The target is a DUF4376 domain-containing protein from Escherichia coli.

Target sequence: MWKKISNPQWADKDHTAVNCMVKFEHIEQAVPFTATASDTEAYGRDIYAACLRGEAGEIAEYVQPSISPEKARETQNRRDQRLA

Starting minibinder sequence: DQELLKKAVEVYESEPFKNAEQRQKFFKALKFFINAILSGEKIDEEEFRKIAKEFKEVLREILQ

Folding the sequences together gives this model.
């Protein structure tokens, strides 16, 4: 059973999952958790619902994409035409 | 077990993930480990050890 949820933050732009830290009763330290409405475990669905009800405060907006690095801009660059 | 969780928290806070797939693998493995801990005495000790070992390997891959 969990006792406290903190630092809730959307895990994606579509708001389908919430990242947070959860203090479970039998675990000495808070652990990271990703909560969804479709979690296979009842306690996971409970954590998601609590986040949506605001019991852990406002859910922070999605931040920090870990997507592949963007390509350097290559369209019309101002490099002196290396070409002929 | 508490030591392994402590390492998991350090990984989460440092966010060393190379891509979204690695991040998802971390959270999936972590959830399996949390479920094993919460199962308490319902889970066989050998099965618990296997789950913990798999999570340690996931952490090792992320931290290398």
């Amino acid at each position: 059973m969990w006792k406290k949820i903190s630092n809730p933050q959307w895990a994606d732009k579509d708001h389908t999952a919430v990242n947070c830290m959860v203090k479970f009763e039998h675990i000495e330290q808070a652990v990271p958790f990703t909560a969804t409405a479709s979690d296979t475990e009842a306690y996971g669905r409970d954590i998601y619902a609590a986040c949506l009800r605001g019991e852990a405060g406002e859910i922070a907006e999605y931040v920090q994409p870990s997507i592949s690095p963007e390509k350097a801009r290559e369209t019309q660059n101002r490099r002196d035409q290396r070409l002929a | 077990d508490q030591e392994l969780l402590k390492k998991a928290v350090e990984v989460y806070e440092s966010e060393p993930f190379k891509n979204a797939e690695q991040r998802q693998k971390f959270f999936k493995a972590l959830k399996f480990f949390i479920n094993a801990i919460l199962s308490g005495e319902k889970i066989d000790e050998e099965e618990f050890r296997k789950i913990a070992k798999e999570f340690k390997e996931v952490l090792r891959e992320i931290l290398q």

All structures and all shifts in binding described here are computed predictions, not measurements.

## Design 1: Lys6→Ser

Lys6→Ser, in the binder's first helix, left the modelled interface essentially unchanged. Lysine had only grazed the target's Gln29, whereas serine hydrogen-bonded to it. Elsewhere, binder Leu5, Phe27 and Asn35 lost their packing against target Ile27, Pro32 and Tyr43, respectively, which may have offset the new bond. The starting design remained the incumbent, the best so far.

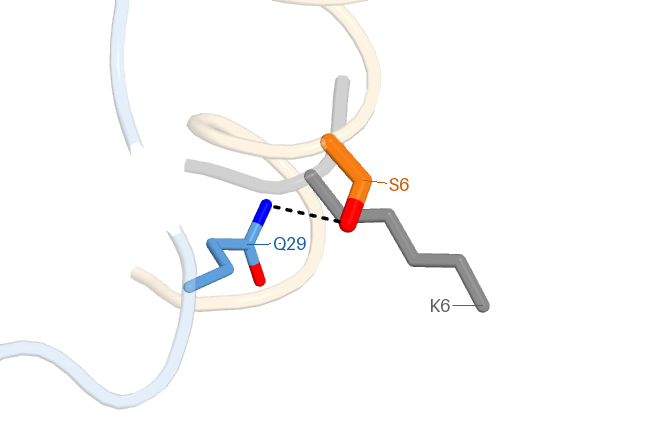
Lys6→Ser beside target Gln29, with the old side chain gray, the new one orange and target residues blue. The close-ups each come from a single predicted structure, whose polar contacts are dashed; the discussion ignores those that don't recur across predictions.

## Design 2: Tyr12→Leu and Leu30→Lys

With Tyr12→Leu in the first helix and Leu30→Lys in the second, the modelled interface deteriorated sharply. Both original residues had rested against the target's Pro32, and Tyr12 also against Met21; the variant could not be placed reliably. Shrinking an aromatic side chain and bringing a charge onto a nonpolar patch could each have done harm. Neither change was kept.

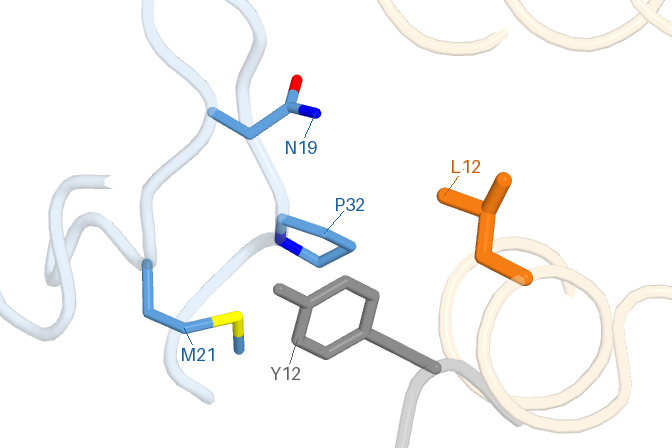
Tyr12→Leu with target Asn19, Met21 and Pro32.

## Design 3: Pro16→Leu and Arg23→Gln

Pro16→Leu, in the loop after the first helix, and Arg23→Gln, in the second helix, improved the modelled interface. Position 16 had no consistent partner before or after. Arg23 had brushed the target's Asn19, while the shorter, neutral glutamine settled against target Pro65.

Binder Val9, Phe26 and Phe27 gained packing with target Met21, Pro32 and Asn19, respectively, though Leu5 lost target Ile27 and Asn35 stopped packing against target Tyr43. This suggested a small reseating of the binder, for which neither change could take sole credit. The design became the incumbent.

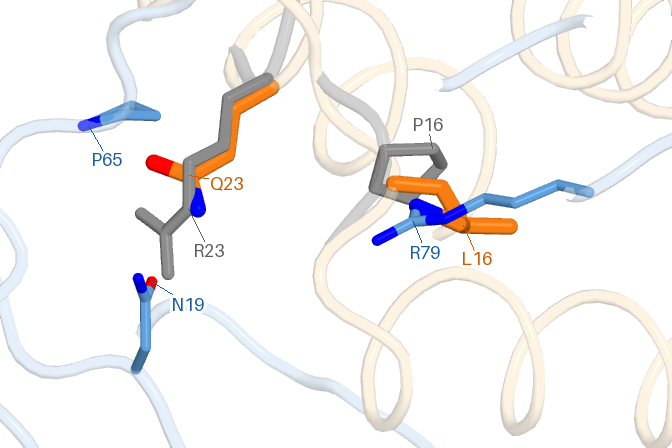
Arg23→Gln and Pro16→Leu with target Asn19, Pro65 and Arg79, the old binder laid onto the new pose.

## Design 4: Leu16→Trp

The modelled interface deteriorated with Leu16→Trp. Tryptophan reached Thr75 in a target helix, where leucine had made no lasting contact, so the contacts did not explain the loss. The bulky ring may have suited the binder's loop poorly, and leucine stayed.

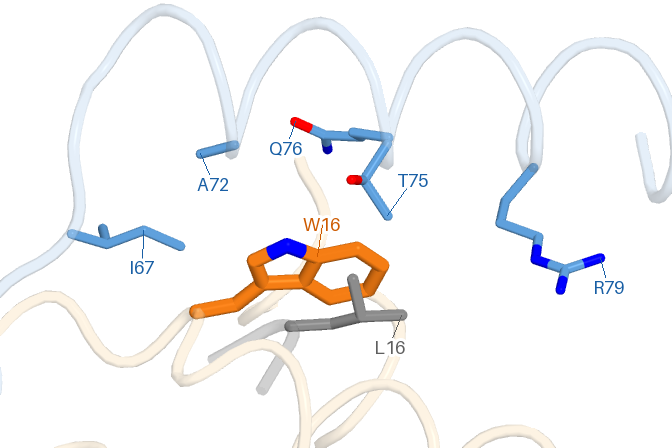
Leu16→Trp with target Ile67, Ala72, Thr75, Gln76 and Arg79.

## Design 5: Glu10→Asp and Tyr12→Phe

Glu10→Asp and Tyr12→Phe, both in the first helix, made the modelled interface deteriorate. Neither acid at position 10 engaged the target steadily. Tyr12 had spanned target Asn19, Met21 and Pro32, but phenylalanine, lacking the hydroxyl, kept only Pro32. Binder Val9 also lost Met21, and Phe27 lost target Asn19 and Phe33, although the packing of Leu5 and Asn35 lost in design 3 returned.

Tyrosine's full reach may have mattered, consistent with design 2, but aspartate is also a poorer helix former than glutamate. The incumbent stood.

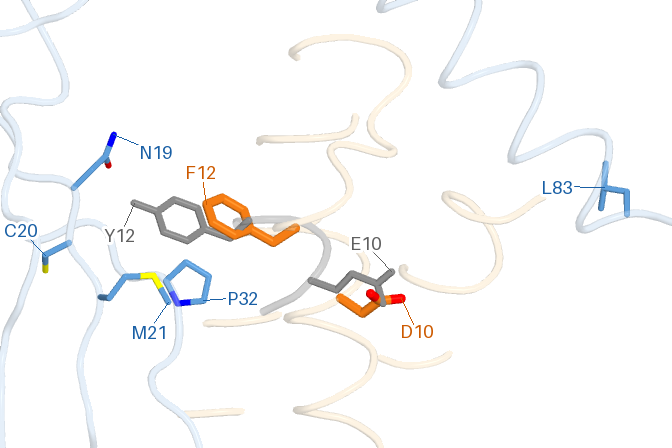
Tyr12→Phe and Glu10→Asp with target Asn19, Cys20, Met21, Pro32 and Leu83.

## Design 6: Ser14→Glu

After Ser14→Glu, at the end of the first helix, the modelled interface held about level. Neither residue made a stable target contact, so the added charge apparently found no partner. Serine was retained.

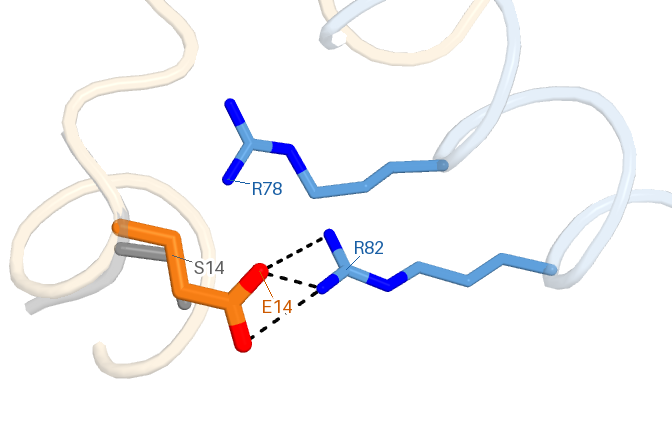
Ser14→Glu with target Arg78 and Arg82.

## Design 7: Leu5→Lys and Phe17→Leu

Pairing Leu5→Lys in the first helix with Phe17→Leu in the following loop brought a large deterioration of the modelled interface. Leu5 had lain against the target's Val31, and Phe17 had lightly touched target Pro65 and Ile67. No dependable pose emerged for the variant. Lysine's charge would suit a valine neighbor poorly, though losing the phenyl ring might also have unsettled the loop. Both changes were dropped.

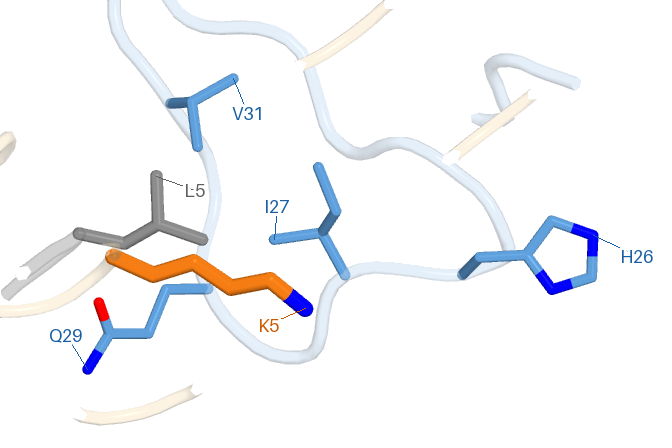
Leu5→Lys with target His26, Ile27, Gln29 and Val31.

## Design 8: Glu13→Leu and Lys18→Arg

The modelled interface deteriorated severely under Glu13→Leu, in the first helix, and Lys18→Arg, in the loop. Glu13 had only skimmed target Met21, and Lys18 the target loop from Pro65 to Ile67. The variant's position was uncertain, and such faint contacts did not account for so large an effect. The incumbent stayed.

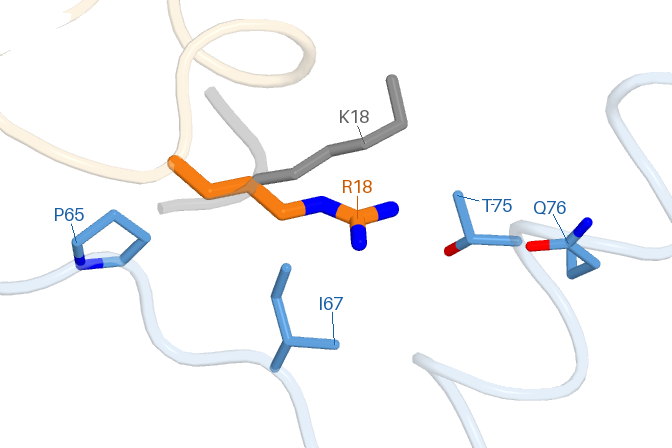
Lys18→Arg with target Pro65, Ile67, Thr75 and Gln76.

## Design 9: Leu5→Trp

Leu5→Trp caused the modelled interface to deteriorate. Where leucine had met only the target's Val31, tryptophan also covered Ile27 and Gln29, and binder Asn35 regained packing with target Tyr43. However, binder Gln2 lost its backbone hydrogen bond to Gln29, and Ile34 lost Val31. The large ring probably made its contacts at its neighbors' expense, and it was not carried forward.

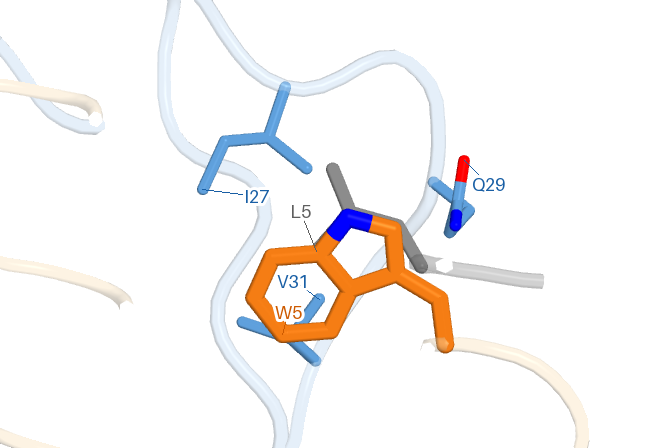
Leu5→Trp with target Ile27, Gln29 and Val31.

## Design 10: Leu5→Ile and Leu38→Tyr

When Leu5→Ile was combined with Leu38→Tyr in the second helix, the modelled interface deteriorated. Isoleucine leaned on target Ile27 instead of Val31. Leu38 had nestled among target Met1, Phe24 and Tyr43; tyrosine exchanged Tyr43 for His26, hydrogen-bonding to its backbone.

Binder Leu30 picked up Val31, but Gln2 lost its bond to target Gln29 and Val9 lost target Met21. Leucine's shape seemed to fit better at one or both sites, and the incumbent remained.

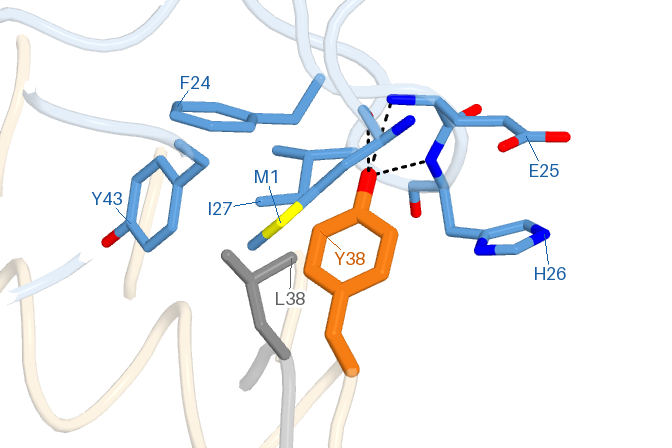
Leu38→Tyr with target Met1, Phe24, Glu25, His26, Ile27 and Tyr43.

## Design 11: Glu10→Ser and Lys31→Val

A steep deterioration of the modelled interface followed Glu10→Ser in the first helix and Lys31→Val in the second. Glu10 had no regular partner, but Lys31 had formed a salt bridge with the target's Asp39, which short, uncharged valine cannot do. The variant had no trustworthy pose. The missing bridge was the likelier cause, although both new residues also favor helices less. Neither was adopted.

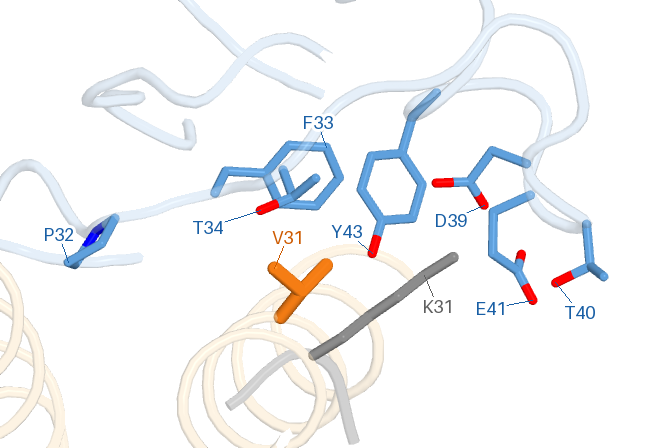
Lys31→Val with target Pro32, Phe33, Thr34, Asp39, Thr40, Glu41 and Tyr43, the variant laid onto the earlier design's pose.

## Design 12: Leu30→Phe and Leu63→Phe

With Leu30→Phe, and Leu63→Phe in the third helix, the modelled interface deteriorated greatly. Phe30 added target Val31 to the Pro32 contact leucine had made, while position 63 lost its marginal touch with target Gln76. The binder shifted: Gln2 lost its bond to target Gln29, and Val9 and Phe26 came away from target Met21 and Pro32. Extra bulk at either site could have forced the move, so both leucines stayed.

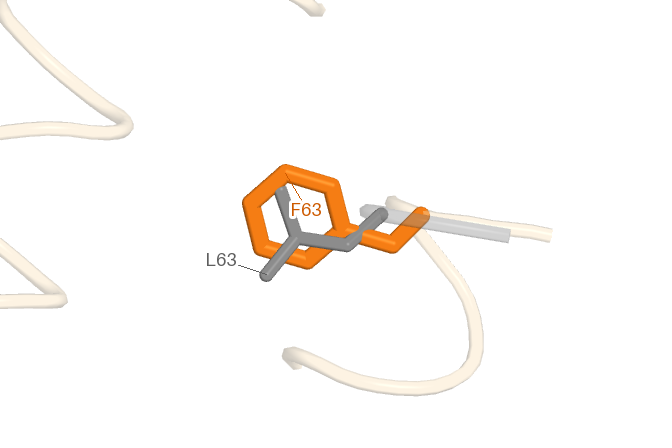
Leu63→Phe, with the old binder laid onto the new pose and no target residue close enough to draw.

## Design 13: Lys7→Leu

The modelled interface improved with Lys7→Leu in the first helix. Lysine had found no steady partner, whereas leucine packed against Leu83, near the target's C terminus. The gain plausibly came from burying nonpolar surface between the two leucines, with no other contact reported lost. This design became the incumbent, keeping Leu16 and Gln23.

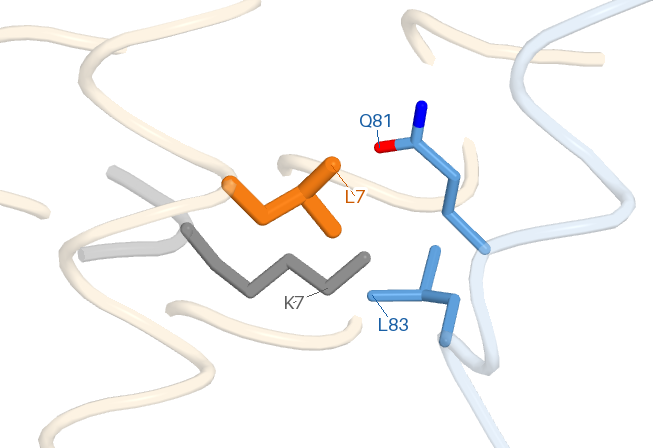
Lys7→Leu with target Gln81 and Leu83.

## Design 14: Leu59→Tyr

Leu59→Tyr, in the third helix, made the modelled interface deteriorate drastically. Leucine had just reached the target's Leu83; tyrosine held no consistent contact, and binder Phe26 lost target Pro32. These losses seemed small for the outcome, so the larger, more polar ring may have disturbed the binder's own helix packing. The change was discarded.

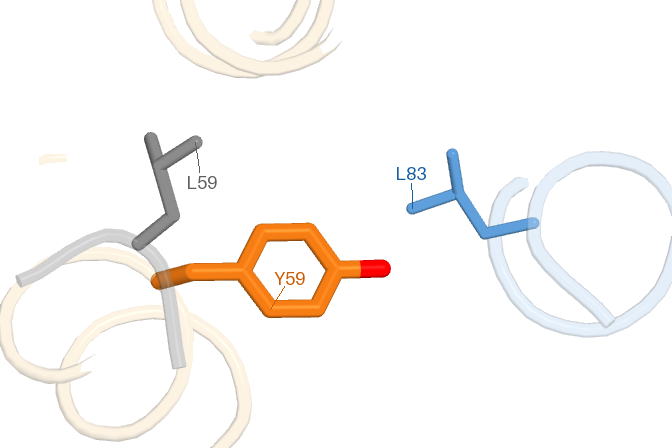
Leu59→Tyr with target Leu83.

## Design 15: Ser14→Trp and Leu16→Gln

Under Ser14→Trp and Leu16→Gln, the modelled interface deteriorated. In the current incumbent, Ser14 hydrogen-bonded to target Arg78 and Leu16 lay against target Glu74. Tryptophan replaced that bond with packing against Arg78, and glutamine moved to target Thr75. Either exchange might have been costly, and neither was kept.

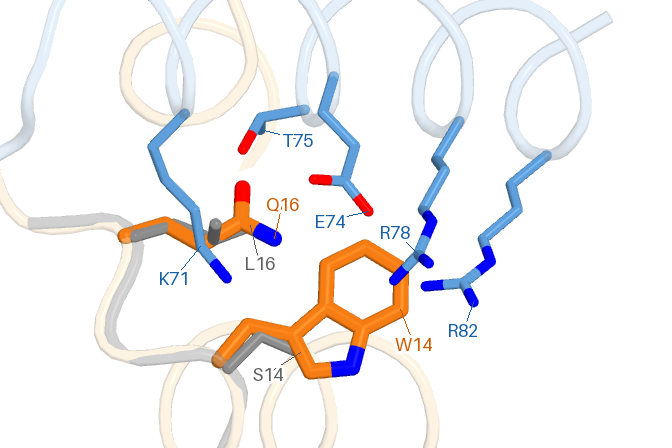
Ser14→Trp and Leu16→Gln with target Lys71, Glu74, Thr75, Arg78 and Arg82.

## Design 16: Leu16→Val and Leu38→Met

Leu16→Val with Leu38→Met produced a major deterioration in the modelled interface. The shorter valine lost target Glu74 and only grazed Ile67 and Thr75. Methionine kept target Met1 and Phe24 but exchanged Ile27 and Tyr43 for His26, and binder Val9 lost target Met21. As in design 10, replacing Leu38 meant leaving Tyr43, hinting that leucine fitted this hydrophobic site best, though neither replacement was tested alone. The incumbent held.

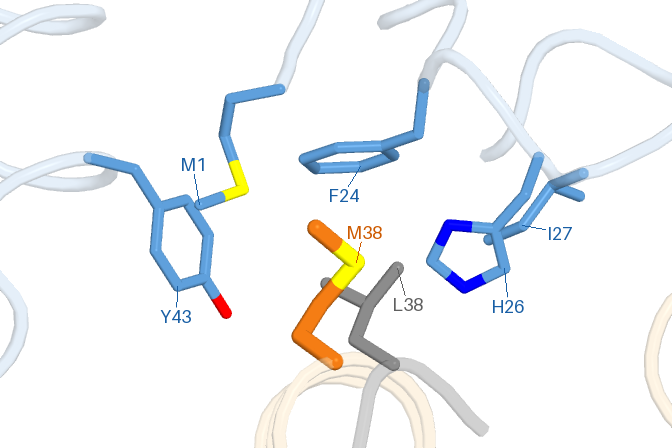
Leu38→Met with target Met1, Phe24, His26, Ile27 and Tyr43.

## Design 17: Leu4→Arg and Ile34→Leu

The modelled interface deteriorated heavily with Leu4→Arg in the first helix and Ile34→Leu in the second. Position 4 stayed clear of the target. Leu34 kept target Phe24 but traded Val31 for Phe33. Binder Ile37 lost target Ile27 and Leu38 lost target Met1, despite new contacts for Val9, Leu30 and Leu38. Moving a side-chain branch may have upset this closely fitted patch, though arginine could have contributed. Both changes were set aside.

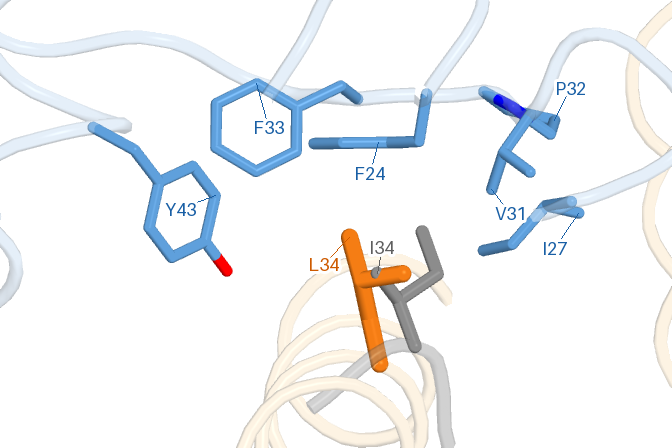
Ile34→Leu with target Phe24, Ile27, Val31, Pro32, Phe33 and Tyr43.

## Design 18: Phe27→Met and Asn35→Val

With Phe27→Met and Asn35→Val, both in the second helix, the modelled interface improved. Methionine kept target Pro32 and Phe33 while releasing Asn19 and Thr34. Valine gave up asparagine's hydrogen bond to target Tyr43 and sat against target Glu41.

Binder Phe26 lost Pro32, but Lys31 gained a hydrogen bond to the Thr34 backbone and Ile34 reached Phe33. The slimmer methionine may have let the helix settle against the target strand, though valine's share could not be separated. Both changes were kept.

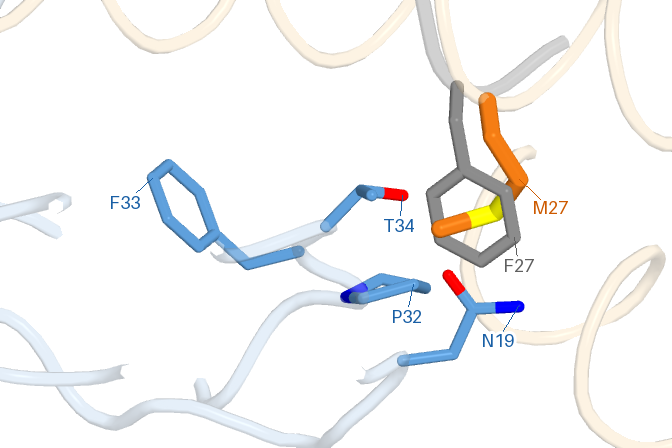
Phe27→Met with target Asn19, Pro32, Phe33 and Thr34.

## The final design and the target's preferences

Design 18 was the best overall, carrying Lys7→Leu, Pro16→Leu, Arg23→Gln, Phe27→Met and Asn35→Val. Its interface was confidently modelled and greatly improved over the start.

Final sequence: DQELLKLAVEVYESELFKNAEQQQKFMKALKFFIVAILSGEKIDEEEFRKIAKEFKEVLREILQ

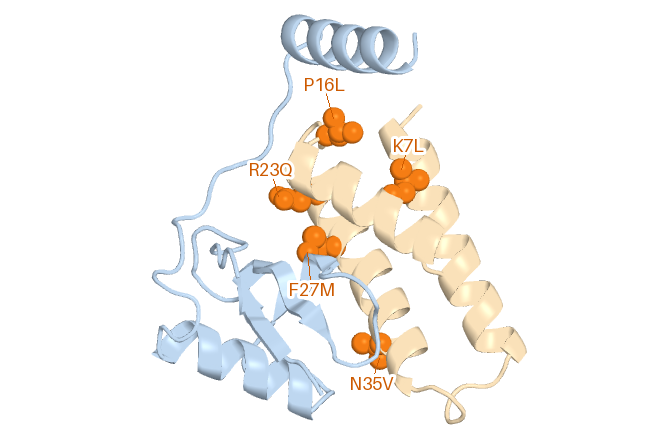
The final complex, with the target pale blue, the binder pale orange and side chains differing from the start as orange spheres.

The predictions favored medium-sized hydrophobic side chains along the binder's second helix. Met27 and Leu30 covered target Pro32, Ile34 met Phe24, Val31 and Phe33, Ile37 met Ile27, and Leu38 sat among Met1, Phe24, Ile27 and Tyr43. Beside them, Val35 lay against target Glu41, and the long, positive Lys31 reached target Asp39 and the Thr34 backbone.

In the first helix, they favored polar Gln2 at target Glu28 and Gln29, aliphatic Leu5 and Val9 at Val31 and Met21, and tyrosine at position 12 across Met21 and Pro32. Binder Lys18 met target Ile67, while Ala20 and Gln23 met Pro65. Leucine was also preferred at positions 7 and 16, although neither was among the final model's steady contacts.

The predictions disfavored large aromatic replacements at binder positions 5, 16 and 59. With less certainty, because those changes came in pairs, they also argued against lysine at 5 or 30, phenylalanine at 30, and replacing Tyr12, Lys31, Ile34 or Leu38. Above all, they disfavored adding a contact when the surrounding ones were lost in exchange.